# Side-chain changes in a nanobody against a hydrogenase maturation protease

The target is a hydrogenase maturation protease from Limisphaerales bacterium: MRCLVIGYGNPSRRDDGVGWFVIERLRDLRVWGIECVTAHQLEIEFADAVQGYDWVIFVDAAVDTQPGQVTVRELAPNVGLHAVSHFLTPEDVLGMCLAMHGKAPKGILISIGGADFDFGEGLTEVTQQAGEKVALALRNWLQHGKGRKSLIG

The starting binder is a nanobody: QVQLQESGGGLVQAGGSLRLSCAASGSTSNIYFMGWYRQAPGKEREQVAGIFSDGRTNYADSVKGRFTISRDNDTVYLQMNSLKPEDTAVYYCAAFLRHPVNPGGFYNYWGQGTQVTVSS

Structure prediction before any mutation:
């Protein structure tokens, strides 16, 4: 099983960097057999890069949920192929992968509620604790096939 | 903005050949990928073949060895050989473009479709 974890967001905007934190924790925990990537935003090249994986897990911050709240959802590729100028979503990445390669990996989005999105580095304590919990749950799932349900709550 | 003009569809007997063309015009410098897709009545649209700006190509399993995608400047071709009744569909061309300024942005454009009908 090939798995890619993409943590994205702006680490210069406090809790918007939580996806980067999760990636760094996965690397520190020496979770092997997976690939980890950080990015400031999703770009069209990710539709090509995710090809050939069985699973792609996106990790970002949420502005509209309680701080520290973790939301996990399975993704459907956005096959509507909209003619719009907007920022790519995980569904767009998977949809374009499907459009470009005829198939797409299974996708999950893990969103972590942030408390502070002002200019600055470093996570609030509540967001960091949630990121740590997510990293540990991902390690357990990816190494042992366990704990997918614990990501929900 | 990009306009896509498809041509080359028609009626052909099983075992025959057709060549589809898709001419892209307008602001084409940011095209990352162009592809052919098809939709038969009552079925979902599916990818047939595609070509990246760097020349890489790919194909659906159902058409490998029979169809060939190629590009000459801003026109993409689909050579369809050994056609089967199952290939009957409306064929669409699409282009996926990078946003010229915003690296997280994108555009996509679609042609109007051209009918391919393969009689047994």

The site combines helical residues, including acidic E45 and D48 and hydrophobic I44, M96, A99 and M100, with a loop running from L81 to L88. Numbering is sequential along each chain, not by an antibody scheme. All structures and binding effects described here are computed, and none has been measured. Each variant is compared with the parent sequence, the best design up to that point.

## Y32R + N102I

Binder Y32, in CDR1, packs against target I44, E45 and M100 and hydrogen-bonds to D48. Binder N102, in CDR3, touches target F87. When Y32R + N102I is introduced, the predicted complex is much weaker, with no reliable placement of the binder. Arginine might suit the nearby acids, but it probably cannot replace the ring's packing.

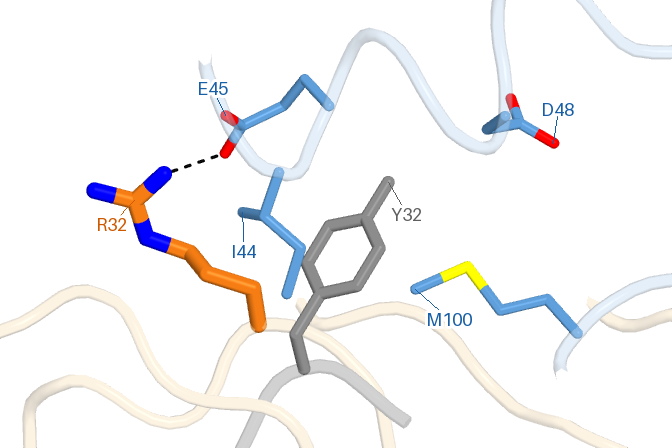
Y32R beside target I44, E45, D48 and M100, with the old side chain gray, the new one orange and target residues blue. Here and below, any dashes link polar atoms that lie close in one sampled model; the text goes by what most predictions agree on, which may be fewer bonds.

## M34E + F106Y

Binder M34 makes no steady target contact, while F106, in CDR3, rests on target L88, D92 and M96. With M34E + F106Y, predicted binding gets better, and both changes enter the parent sequence. Y106 keeps that packing and adds a hydrogen bond to target D92 and a backbone pairing with S85. Since E34 also makes no steady contact, tyrosine is the likelier contributor, though it is not tested alone.

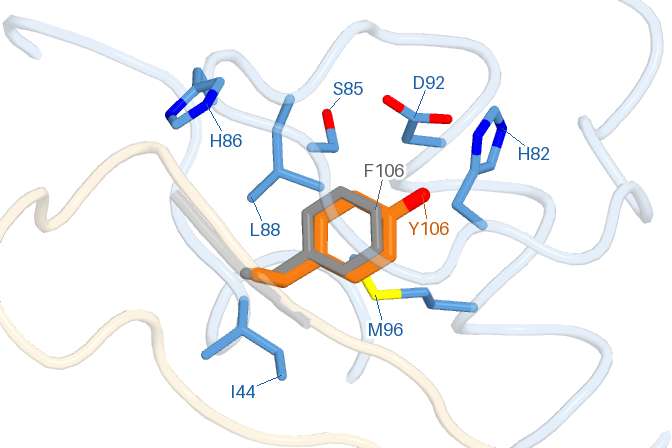
F106Y among target I44, H82, S85, H86, L88, D92 and M96.

## Y32H + N108D

Binder Y32 retains its original contacts, and N108 hydrogen-bonds to the backbone of target H82. Should the binder carry Y32H + N108D, its affinity is expected to fall sharply. H32 still bonds to target D48 but loses E45, D108 reaches H82 through its own backbone, and binder Y106 loses its bond to D92. A hydrogen bond from position 32 may not suffice without tyrosine's fuller packing.

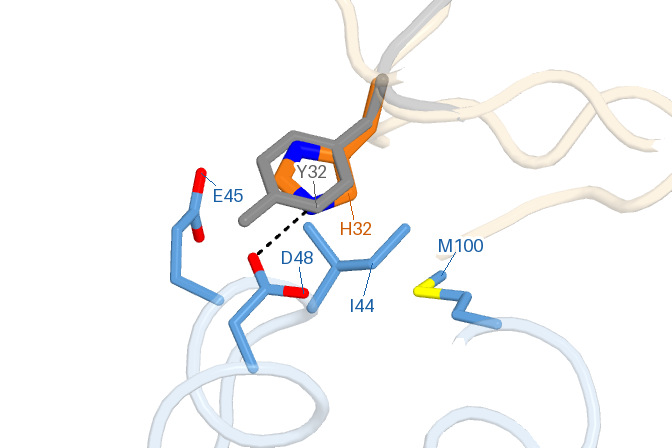
Y32H with target I44, E45, D48 and M100.

## Y32I + Y106N

Binder Y32 spans target I44, E45, D48 and M100, and Y106 spans S85, L88, D92 and M96. Carrying Y32I + Y106N, the binder is predicted to bind far worse than the parent sequence. I32 touches only target I44, N106 only A83, and binder G104 loses its backbone bond to L88. The smaller side chains apparently cannot cover the same surface.

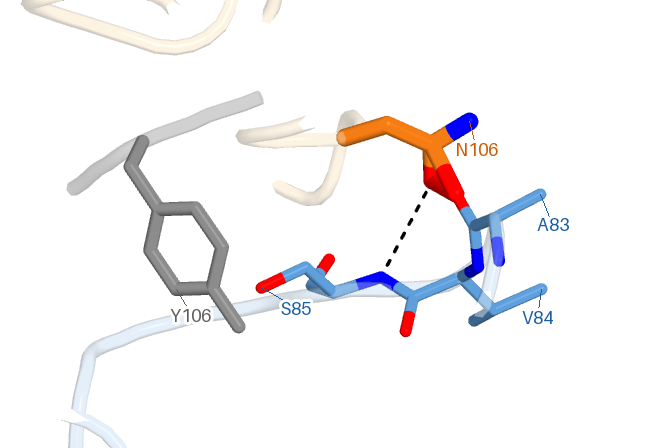
Y106N near target A83, V84 and S85, with the old binder laid onto the new pose.

## F33V + N58S

Binder F33 packs on target M100, and N58, in CDR2, hydrogen-bonds to that residue's backbone. When F33V + N58S is introduced, the modelled complex is much weaker, and its arrangement is uncertain. Both replacements are shorter and may fall short of M100.

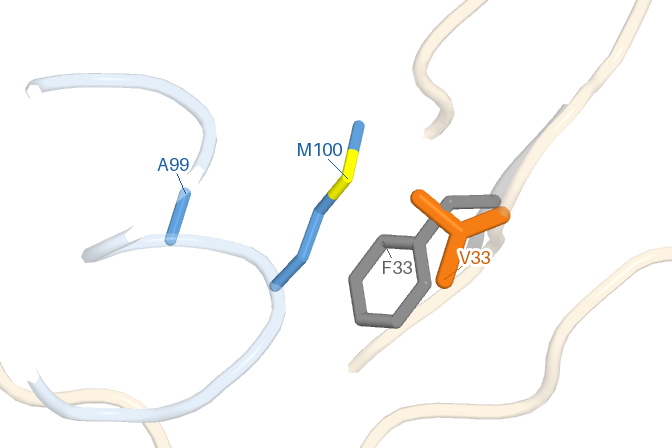
F33V near target A99 and M100, with the variant laid onto the earlier design's pose.

## N102H + Y107A

In the parent sequence, binder N102 hydrogen-bonds to the backbone of target H86, and Y107 touches V84. With N102H + Y107A, computed binding improves, and both changes are kept. H102 packs against and hydrogen-bonds to target H86, which binder H99 now also touches. A107 still reaches V84, suggesting that a ring is unnecessary there. Either change could underlie the gain.

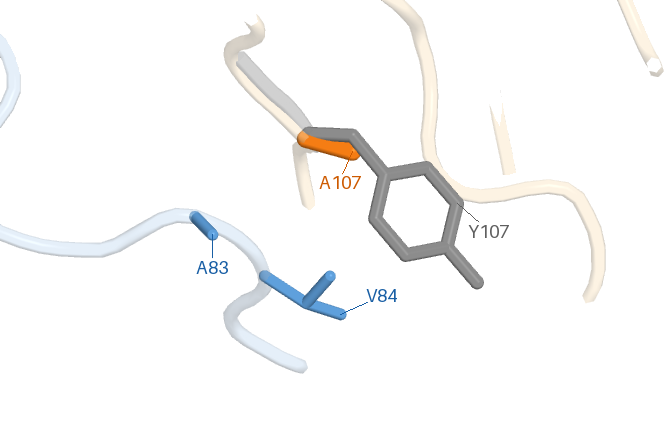
Y107A beside target A83 and V84.

## H102R + A107Y

Binder H102 lies against target H86, and A107 against V84. Should the binder carry H102R + A107Y, its predicted affinity will drop steeply. R102 bonds instead to the backbone of target S85, and Y107 shifts to A83. Binder H99 loses H86, and Y106 loses S85. The larger side chains plausibly disturb the fit between CDR3 and the target loop.

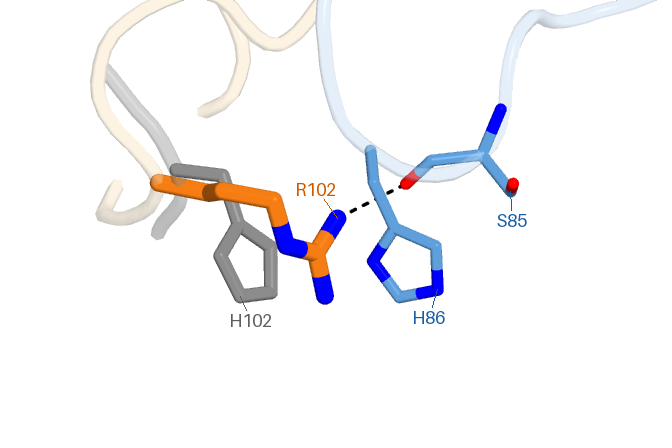
H102R with target S85 and H86.

## G105S + Y106P

Binder G105 pairs backbones with target H86. Y106 does so with S85 and also contacts H82, L88, D92 and M96. Carrying G105S + Y106P, the binder is expected to bind far worse. Both new residues merely graze target A83, and neighbouring contacts with H86 and L88 disappear. Proline lacks a backbone NH and serine is less flexible than glycine, so either could disrupt the pairing.

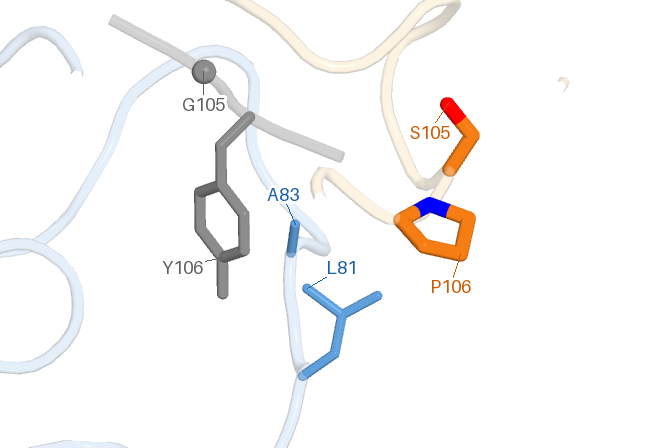
G105S + Y106P near target L81 and A83, with the old binder laid onto the new pose.

## F52W + N58V

Binder F52, in CDR2, packs against target D48, M100 and H101, while N58 bonds to the M100 backbone. When F52W + N58V is introduced, the predicted complex is weaker. The binder adopts a different pose, with W52 on target R30 and V58 making no steady contact. Valine's side chain cannot hydrogen-bond, which may remove an anchor, but the shift obscures each change's role.

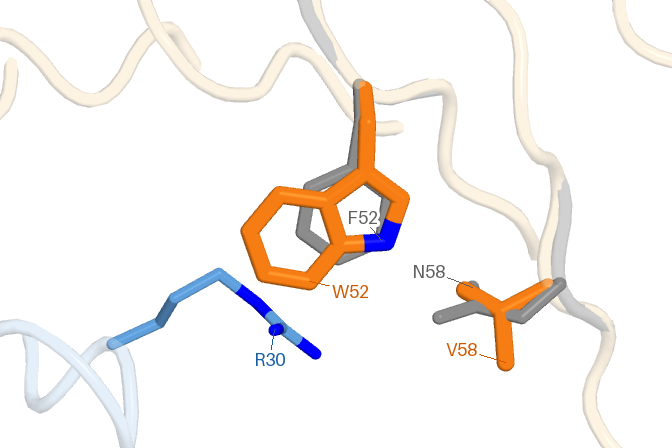
F52W + N58V with target R30, the old binder laid onto the new pose.

## Y32F + F52Y

Binder Y32 hydrogen-bonds to target D48, and F52 packs against that same acid. With Y32F + F52Y, modelled binding gets much worse. F32 touches target I44, M96 and M100 but loses E45 and D48, while Y52 gains hydrogen bonds to D48 and H101. A hydroxyl at 52 apparently does not compensate for losing the one at 32.

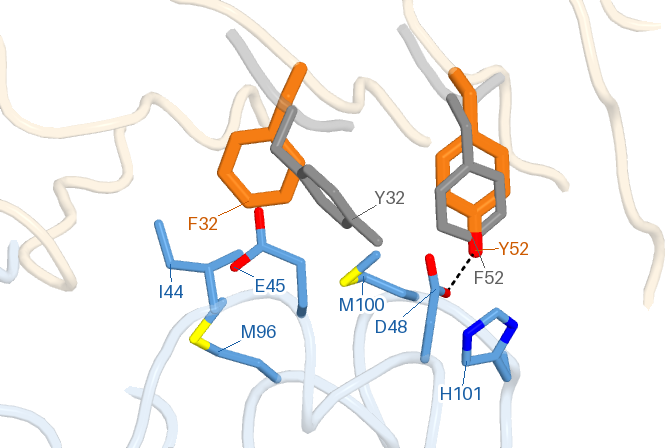
Y32F + F52Y among target I44, E45, D48, M96, M100 and H101.

## Y32F + F96E

Binder Y32 supplies its hydroxyl to target D48, and F96, in CDR3, covers target M96, A99 and M100. Should the binder carry Y32F + F96E, its computed affinity will fall greatly. No dependable pose emerges. Burying a charge against this hydrophobic patch is probably costly, and the missing hydroxyl may add to that cost.

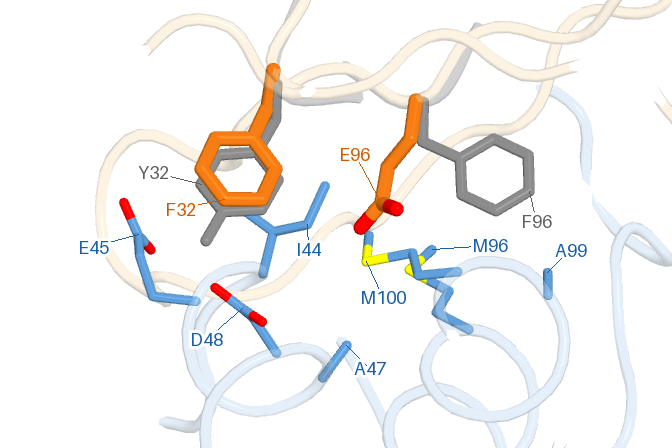
Y32F + F96E near target I44, E45, A47, D48, M96, A99 and M100, with the variant laid onto the earlier design's pose.

## L97Y + Y106R

Binder L97 only brushes target I44, whereas Y106 packs broadly against the loop, D92 and M96. Carrying L97Y + Y106R, the binder is predicted to bind far worse, and cannot be placed with confidence. Arginine could pair with target D92 but may fit poorly against L88 and M96. Crowding by Y97 is also possible.

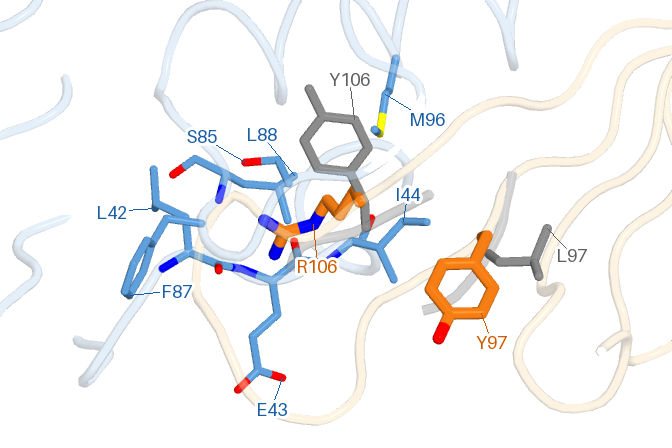
L97Y + Y106R near target L42, E43, I44, S85, F87, L88 and M96, with the variant laid onto the earlier design's pose.

## F33I + G105T

Binder F33 rests on target M100, and G105 pairs with the backbone of H86. When F33I + G105T is introduced, the predicted complex is much weaker and its geometry unresolved. Isoleucine, like valine before it, lacks the ring's reach, while branched threonine may resist the backbone shape that glycine allows.

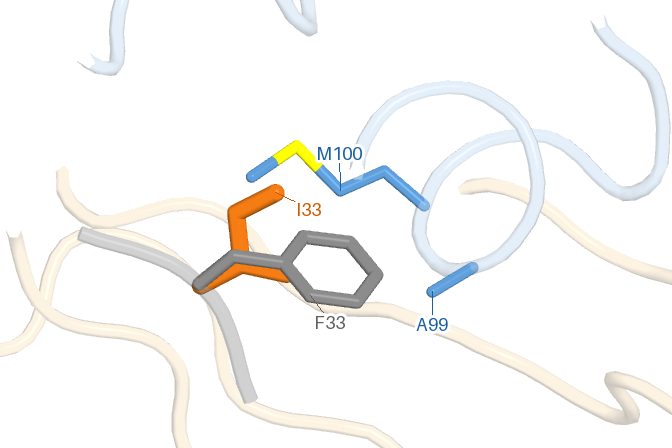
F33I near target A99 and M100, with the variant laid onto the earlier design's pose.

## F96H + Y106Q

Binder F96 and Y106 both pack on target M96, the former extending to A99 and M100 and the latter to L88. With F96H + Y106Q, expected binding gets much worse, and no convincing pose is found. Both replacements are smaller and more polar, probably a poor match for this largely hydrophobic surface.

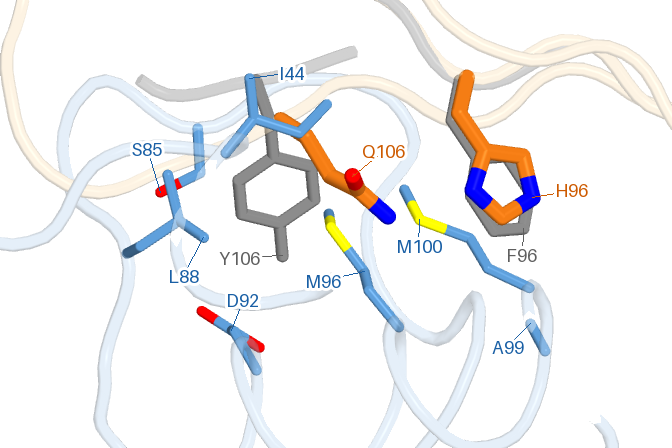
F96H + Y106Q near target I44, S85, L88, D92, M96, A99 and M100, with the variant laid onto the earlier design's pose.

## F52W + N108L

Binder F52 touches target D48, M100 and H101, and N108 now pairs backbones with A83. Should the binder carry F52W + N108L, its predicted affinity will rise, and both changes join the parent sequence. W52 gives up target M100 but hydrogen-bonds to D48, as its ring NH allows. L108 keeps the backbone pairing and adds hydrophobic packing on L81. Binder Y106 also reaches L81 and trades its D92 bond for one to the H82 backbone. The contrast with F52W + N58V suggests that tryptophan's effect depends on the accompanying change.

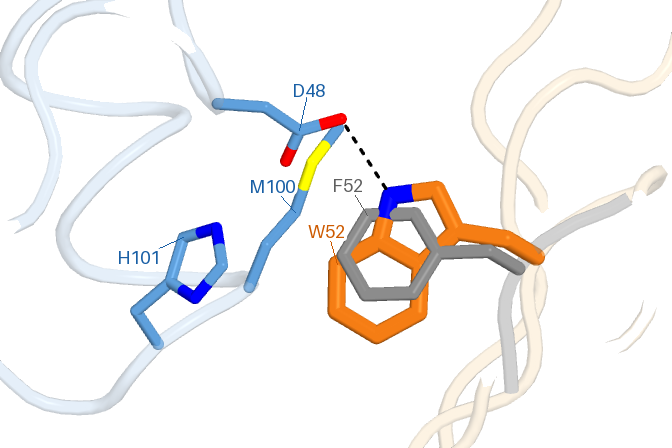
F52W with target D48, M100 and H101.

## W52F + G105A

Binder W52 hydrogen-bonds to target D48, and G105 now lightly touches the stretch from S85 to L88. Carrying W52F + G105A, the binder is predicted to bind worse than the parent sequence. F52 regains target M100 but lacks the D48 bond, and binder Y32 loses D48 too. A105 packs on target H86, which binder H99 no longer touches. Both the lost hydrogen bonds and the added methyl group may contribute.

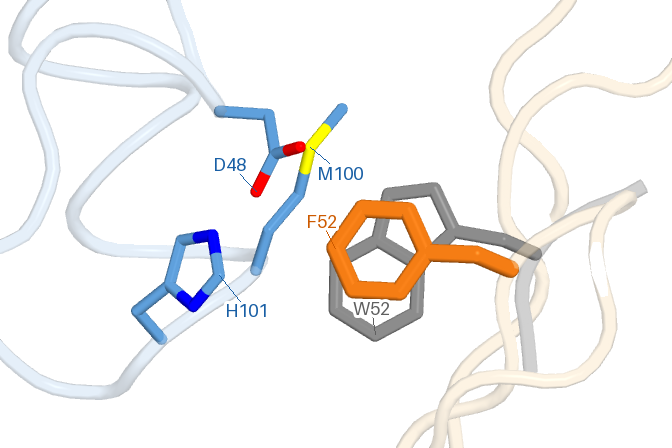
W52F with target D48, M100 and H101.

## The resulting design

The best design carries M34E + F52W + N102H + F106Y + Y107A + N108L. It is predicted to bind far better than the starting nanobody, with a confidently modelled interface.

Its sequence is: QVQLQESGGGLVQAGGSLRLSCAASGSTSNIYFEGWYRQAPGKEREQVAGIWSDGRTNYADSVKGRFTISRDNDTVYLQMNSLKPEDTAVYYCAAFLRHPVHPGGYALYWGQGTQVTVSS

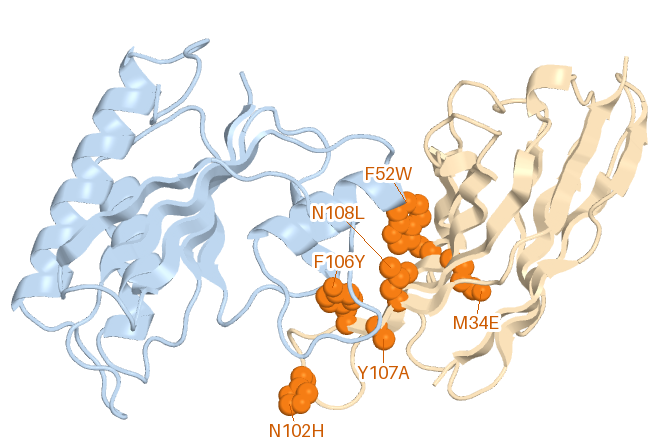
The whole final complex, with the target pale blue, the binder pale orange and side chains that differ from the start as orange spheres.

## What the target asks of a binder

Because the changes come in pairs, preferences at single positions remain inferences. On the helices, the predictions favor aromatic packing combined with polar partners for the acids. Binder Y32 and W52 hydrogen-bond to target D48, while R56 and R98, never varied, form salt bridges with D48 and E45, respectively. Binder F33 and F96 cover the hydrophobic patch around target M100, and Y37 and N58 bond to the backbone of A99 and M100, respectively.

Along the target loop, the predictions favor backbone pairing supported by close packing. This means histidine at binder position 102 against target H86, glycine at 105, tyrosine at 106 against L88 and M96, a small residue at 107, and leucine at 108 against L81.

They weigh against replacing binder Y32, shrinking F33, shortening N58, making position 96 polar, adding a side chain at 105, or removing the aromatic ring at 106.